# A nanobody against the helical face of a fungal LYR protein

The site on this Complex 1 LYR protein domain-containing protein from Agaricomycetes posed a problem of mixed chemistry. Aromatic and aliphatic side chains lay among lysines, arginines and glutamates, so a binder had to cover greasy surface without burying a charge unpaired. All structures and binding outcomes here were computed rather than measured.

Target sequence: MASQPTRLRVLALYKELHRLGRDYDPSYNFHGKLRRMFEKNKDLTDEAEIEKAIKFGEYIKNETLALYSLRKYRHLRRMYPPNTKPDS

Starting nanobody: QVQLQESGGGLVQPGGSLRLSCAASGSISSINAMGWYRQTPGNQRELVATIYNEGLELYADSLKGRFTISRENAENTVYLQMNSLKPEDTAIYYCKYAEFYGGAEPLEYWGQGTQVTVSS

In silico complex, binder last:
């Protein structure tokens, strides 16, 4: 049986990833793929294997956040373009 | 230990296509992430695309469906199909492999990079 602190970490990570998925391409089944990943691991009882799965989920989270930060950067460039258009 | 072999870069005209491949060998973890990053001079490496075990794929928005990441299940090889190439896609493209252990930070491996040049 997974310890209570470990269970709380898993639930918090799932909620965070689910929230992030709302901003991803809606035609891509992000939430379905996320749910399958967590369901595949729901019966793990070995704390080391659970921790490995948590690290995997945290990596996905960090890459998703990096993509959202790049989206914001490109939006700002469109609104406030650098001077990159030489005379045509 | 994981070794990465990248291939498929080169010189191509605008509008052309290239397919990058990256083969991971050695002790491959059952849970891993593989992806492609690119870097231009004076800038940080930026994520292009990544693929995870269950087929979850993430792409940078600027690619607009021009690039597709895919993975060969049997060979631990990831591909990046790059279509409709533009001069701004010119960069060094790096393969990344990440694997995970309980209680430890992920282990990350990088390829040496392959140059993609889009020029007339």
């Amino acid at each position: 049986m997974a310890s209570q602190p470990t269970r709380l970490r898993v639930l918090a990570l799932y909620k965070e990833l689910h929230r992030l998925g709302r901003d991803y391409d809606p035609s891509y089944n992000f939430h379905g793929k996320l749910r399958r990943m967590f369901e595949k691991n729901k019966d793990l009882t070995d704390e080391a294997e659970i921790e490995k799965a948590i690290k995997f989920g945290e990596y996905i989270k960090n890459e998703t956040l990096a993509l959202y930060s790049l989206r914001k950067y490109r939006h700002l460039r469109r609104m406030y373009p650098p001077n990159t258009k030489p005379d045509s | 230990q994981v070794q990465l072999q990248e291939s498929g870069g080169g010189l191509v005209q605008p509008g052309g296509s290239l397919r990058l491949s990256c083969a991971a060998s050695g002790s491959i973890s059952s849970i891993n992430a593989m992806g492609w990053y690119r870097q231009t001079p004076g800038n940080q490496r930026e994520l292009v695309a990544t693929i995870y075990n269950e087929g979850l794929e993430l792409y940078a928005d600027s690619l607009k469906g021009r690039f597709t990441i895919s993975r060969e299940n049997a060979e631990n090889t990831v591909y990046l199909q790059m279509n409709s190439l533009k001069p701004e896609d010119t960069a060094i493209y790096y393969c990344k492999y990440a694997e995970f252990y309980g209680g430890a930070e992920p282990l990350e491996y990088w390829g040496q990079g392959t140059q993609v040049t889009v020029s007339s």

Numbering is sequential along each chain, not an antibody scheme, and residues are the binder's unless called the target's.

## The CDR loops and the helical face

Round 1 combined S29I and I31Y in CDR1 with Y101T in CDR3, and was expected to leave binding about unchanged. I31 had rested against target K52 and F56, while S29 and Y101 made little or no contact. The variant could not be placed confidently, leaving the tie unexplained, and the starting design remained the current lead.

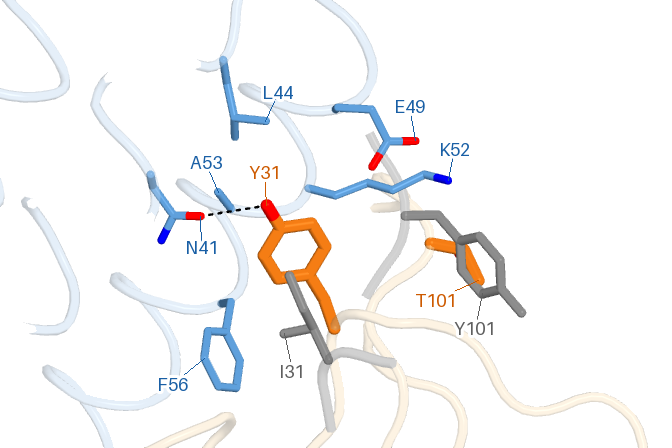
I31Y and Y101T near target K52, A53 and F56, with old side chains gray, new ones orange and target residues blue. Only one of the repeated predictions is pictured each time, with dashes for its possible hydrogen bonds; a bond that most other predictions lack is treated as absent in the text.

In round 2, the Y101R variant was predicted to bind about as well as the current lead and was not kept. Arginine, like tyrosine, only grazed target K52 and K55, perhaps too distantly for the like charges to matter.

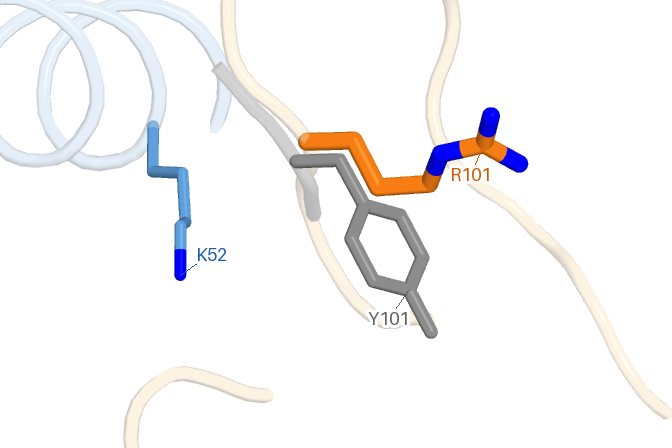
Y101R beside target K52.

Had round 3's T50Y in CDR2 gone ahead, the current lead would have been the better predicted binder. T50 had lain against target E63 and hydrogen-bonded to it. A bulky ring probably could not fit where that small hydroxyl side chain sat, although the variant's pose was uncertain.

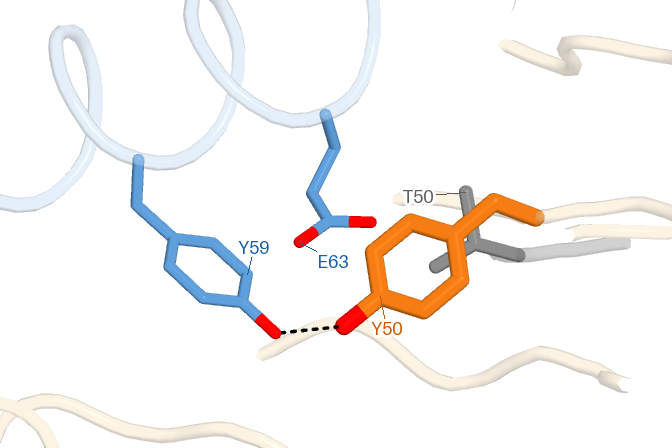
T50Y beside target Y59 and E63.

Round 4 joined Y52H and N53L in CDR2 to K96R in CDR3, and was expected to weaken the complex. Y52 had covered target F56, Y59 and I60 while hydrogen-bonding to target E63, K96 had hydrogen-bonded to target Y59, and N53 was marginal. Histidine may have lacked tyrosine's reach, but no reliable pose emerged and no substitution was isolated.

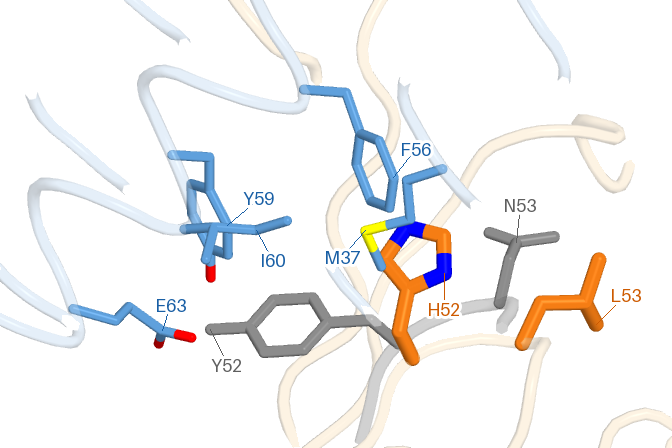
Y52H and N53L, laid onto the earlier design's pose, near target F56, Y59, I60 and E63.

## The CDR3 edge

Round 5's G102S variant was predicted to bind more tightly and became the current lead. Glycine had only skimmed target A48, E51 and K52, whereas serine settled against the first two. A small polar side chain plausibly filled a gap or steadied CDR3, although G55 lost its backbone hydrogen bond to target Y28.

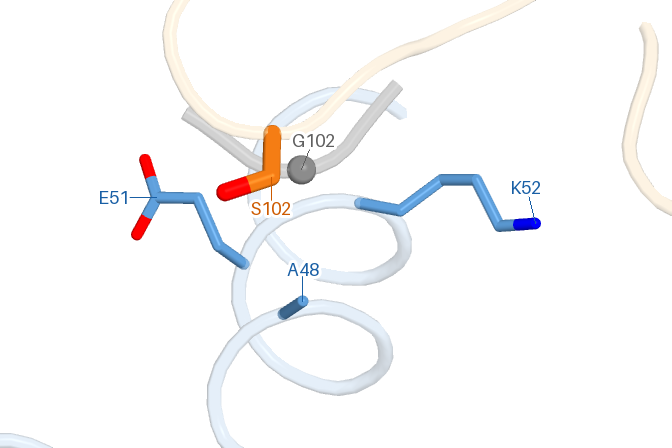
G102S beside target A48, E51 and K52.

Adopting N32R in CDR1 with F100D and P106A in CDR3, in round 6, would have weakened predicted binding. N32 and P106 had been peripheral, but F100 had lain across target K55, F56 and Y59. Trading that ring for a carboxylate was the likeliest cost, though the substitutions came together and gave no dependable pose.

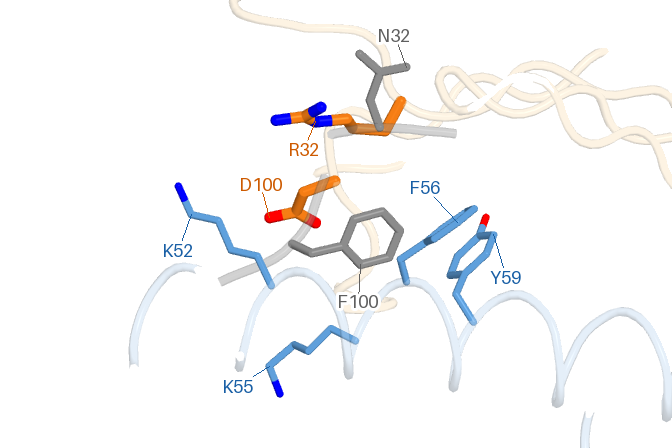
F100D and N32R near target K52, K55, F56 and Y59.

## The CDR2 strand and turn

Round 7's Y59L, at the end of CDR2, was expected to strengthen the complex greatly and was carried forward. Both residues hydrogen-bonded to target Y24 through the backbone, so the direct contact did not explain the gain. Elsewhere, L47 gained packing against target E63, S62 met target R74, and G55 recovered its bond to target Y28, while D61 lost packing against target R71. Leucine may have let the surrounding segment seat differently.

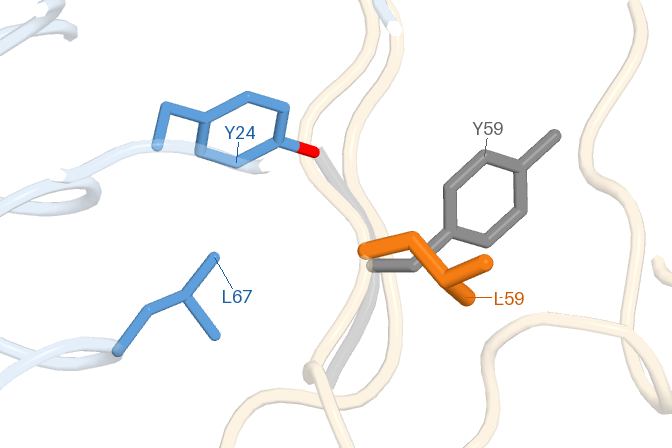
Binder Y59L near target Y24 and L67.

The Y52L variant of round 8 was predicted to bind far less tightly than the current lead. Leucine still touched target F56 and I60 but could not hydrogen-bond to target E63, and L58 lost contact with target T64. Hydrophobic bulk alone seemed insufficient beside that glutamate.

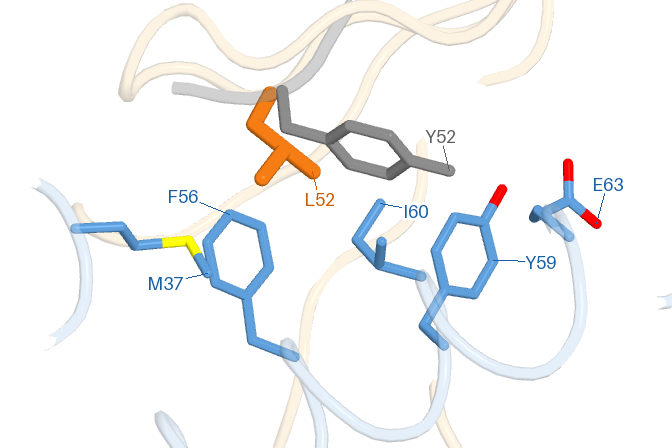
Y52L among target F56, I60 and E63.

Had round 9's L56F, L59Y and Y101T gone ahead, the current lead would have remained the stronger modelled binder. Phenylalanine met the same patch as L56, formed by target Y28, F30, K33, M37 and I60, and the other two positions kept their contacts. E57 gained a hydrogen bond to target Y28, but backbone bonds from G55 to target Y28 and E57 to target Y24 disappeared, as did S62's packing on target R74. Undoing round 7 could itself have caused the decline.

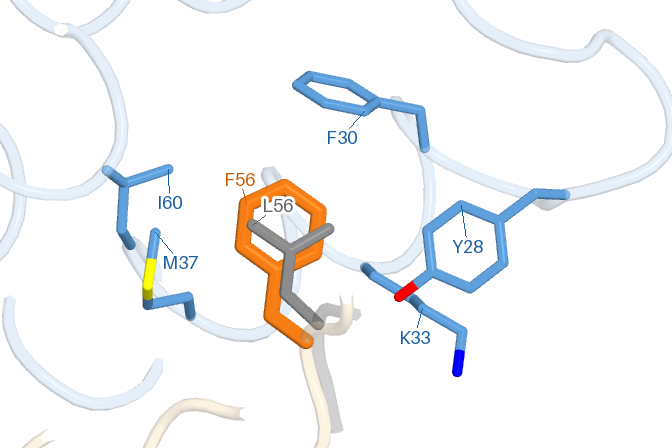
L56F among target Y28, F30, K33, M37 and I60.

Round 10 combined G55V and L59D with A104D in CDR3, and was expected to weaken the complex severely. Valine pressed against target K33 and M37, replacing glycine's backbone bond to target Y28. D59 kept the bond to target Y24, and position 104 still only brushed target K55. Contacts from T50, S62 and K64 to target E63, R74 and S27, respectively, were lost. A branched residue may have strained the turn, but either new charge could also have contributed.

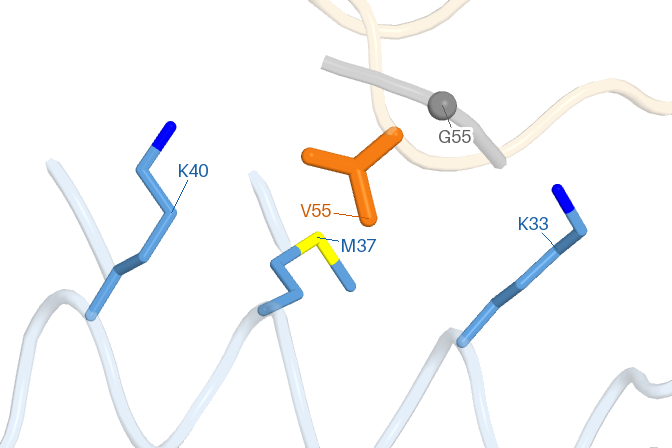
G55V beside target K33, M37 and K40.

## CDR3 and its neighbouring loops

Round 11's G103Y variant was predicted to bind about as well as the current lead and was set aside. Where glycine had hardly reached target E51, tyrosine lay against target A48 and E51. However, target R74 lost its salt bridge with binder E46 and its hydrogen bond with binder S62, possibly offsetting the added packing.

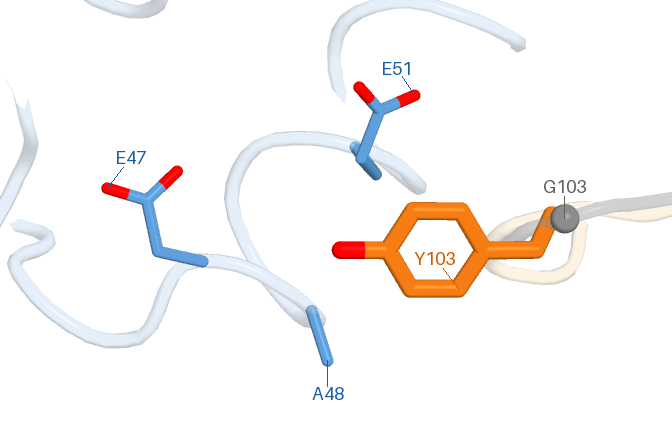
G103Y beside target E47, A48 and E51.

Accepting G55D, F100L and S102L in round 12 would have left the current lead far ahead in predicted binding. The original residues had engaged target Y28, the target's F56 and Y59 rings, and target A48 and E51, respectively. With no trustworthy pose, lost turn flexibility, lost aromatic surface and crowding at the edge all remained possible causes.

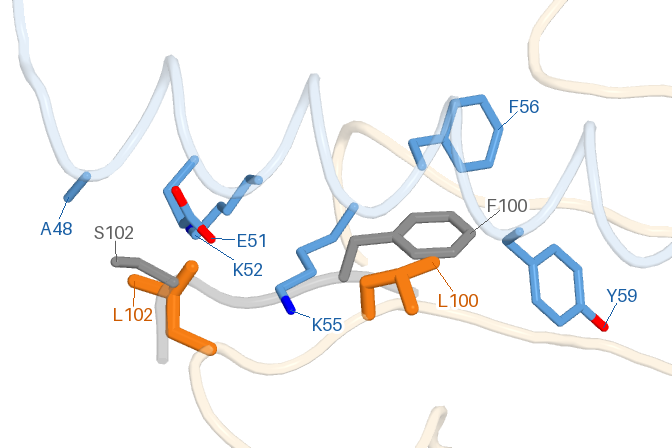
F100L and S102L near target A48, E51, F56 and Y59.

Round 13 brought together I31L, N53S and K96I, one in each CDR; they were expected to strengthen the complex and entered the current lead. L31 reached target K52 as well as F56, where isoleucine had by then touched only the latter. Position 53 stayed marginal. I96 scarcely met target Y59, giving up lysine's packing and hydrogen bond there and its salt bridge with target E63, and G55 again lost its bond to target Y28. Better CDR1 packing or relief from burying a lysine might have outweighed these losses, but the contacts did not settle it.

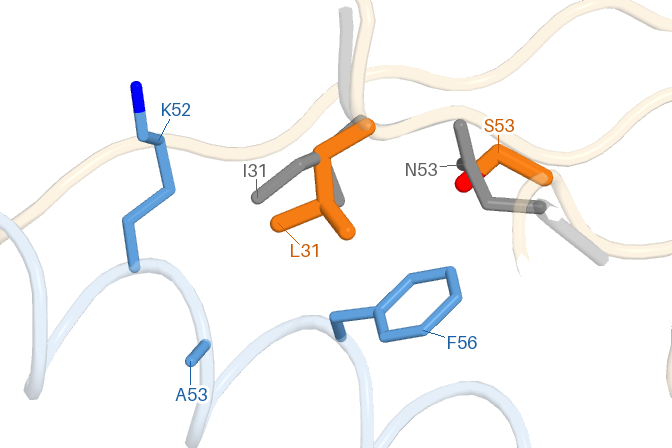
I31L and N53S near target K52, A53 and F56.

## CDR2 and the target's aromatic residues

In round 14, the L59Y variant was predicted to bind less tightly than the current lead. The backbone bond to target Y24 persisted, so contacts offered no explanation. Made alone, this reversal supported round 7's preference for leucine.

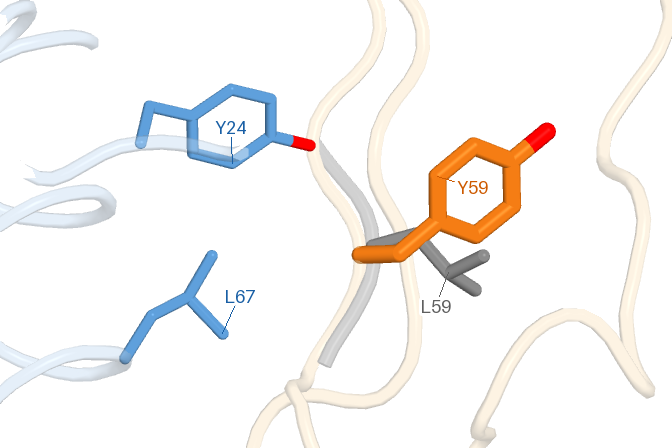
L59Y near target Y24 and L67.

Had round 15's Y52W, F100M and S102Y gone ahead, predicted binding would have fallen sharply. Tryptophan removed the hydroxyl that bonded to target E63, methionine replaced the ring lying on target K55, F56 and Y59, and tyrosine enlarged the residue beside target A48 and E51. The variant's placement was unreliable, and the blame could not be divided.

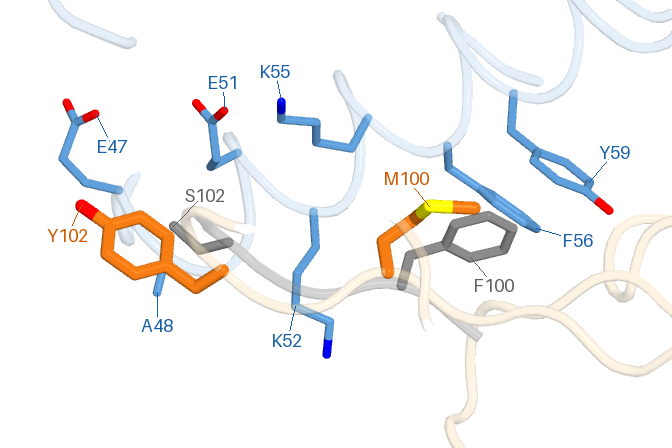
F100M and S102Y near target A48, E51, K55, F56 and Y59.

Round 16's S53N, L56F and E57P, all in CDR2, were expected to weaken the complex greatly. Position 53 remained peripheral, and phenylalanine kept L56's contacts except target Y28. Proline leaned on target Y28 and K33, but E57's backbone bonds to target Y24 and Y28 were gone. Y52 gained packing on target Y59, while E54 and L58 lost theirs on target M37 and T64, respectively. Proline, rigid and lacking an amide hydrogen, was a plausible cause, though it was not tested alone.

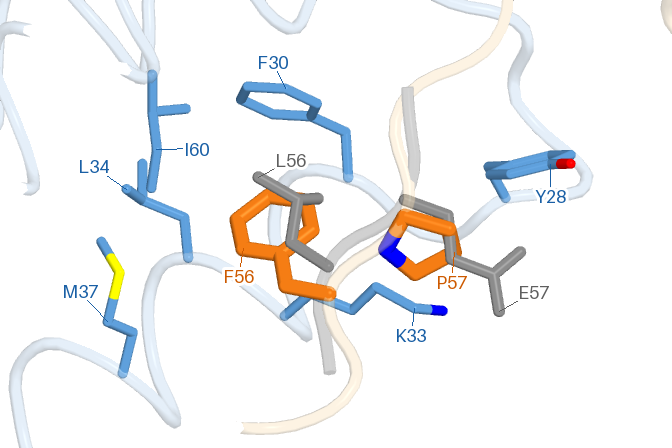
L56F and E57P near target Y28, F30, K33 and M37.

## The interface as a whole

The best design was that of round 13, carrying I31L, N53S, Y59L, K96I and G102S. It was predicted to bind far better than the start, with moderate confidence in its modelled interface.

Final nanobody: QVQLQESGGGLVQPGGSLRLSCAASGSISSLNAMGWYRQTPGNQRELVATIYSEGLELLADSLKGRFTISRENAENTVYLQMNSLKPEDTAIYYCIYAEFYSGAEPLEYWGQGTQVTVSS

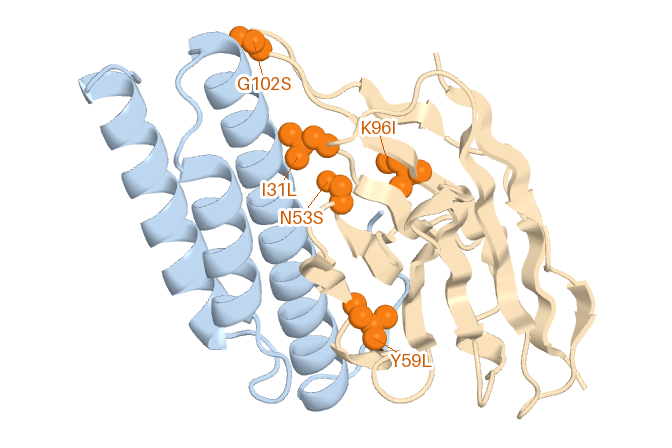
The final complex, with the target pale blue, the binder pale orange and side chains that differ from the start as orange spheres.

The predictions favored an interface built on CDR2. Small, hydroxyl-bearing T50 and aromatic Y52 both bonded to target E63, aliphatic L56 and L58 covered hydrophobic surface, and the backbone at 57 and 59 engaged the target's Y24 and Y28 loop. Leucine was preferred to tyrosine at binder position 59. Around this core, the favored design kept F100 against the target's F56 and Y59, a small serine at 102, and salt bridges from E46, E54, D61 and K64 to target R74, K40, R71 and D25, respectively. L31, S53 and I96 were supported only as a set.

The predictions argued against a bulky ring at 50 or a purely aliphatic residue at 52. Less directly, combined substitutions warned against replacing G55 or F100, enlarging L56 or putting proline at 57. Arginine at 101 and tyrosine at 103 offered no predicted gain.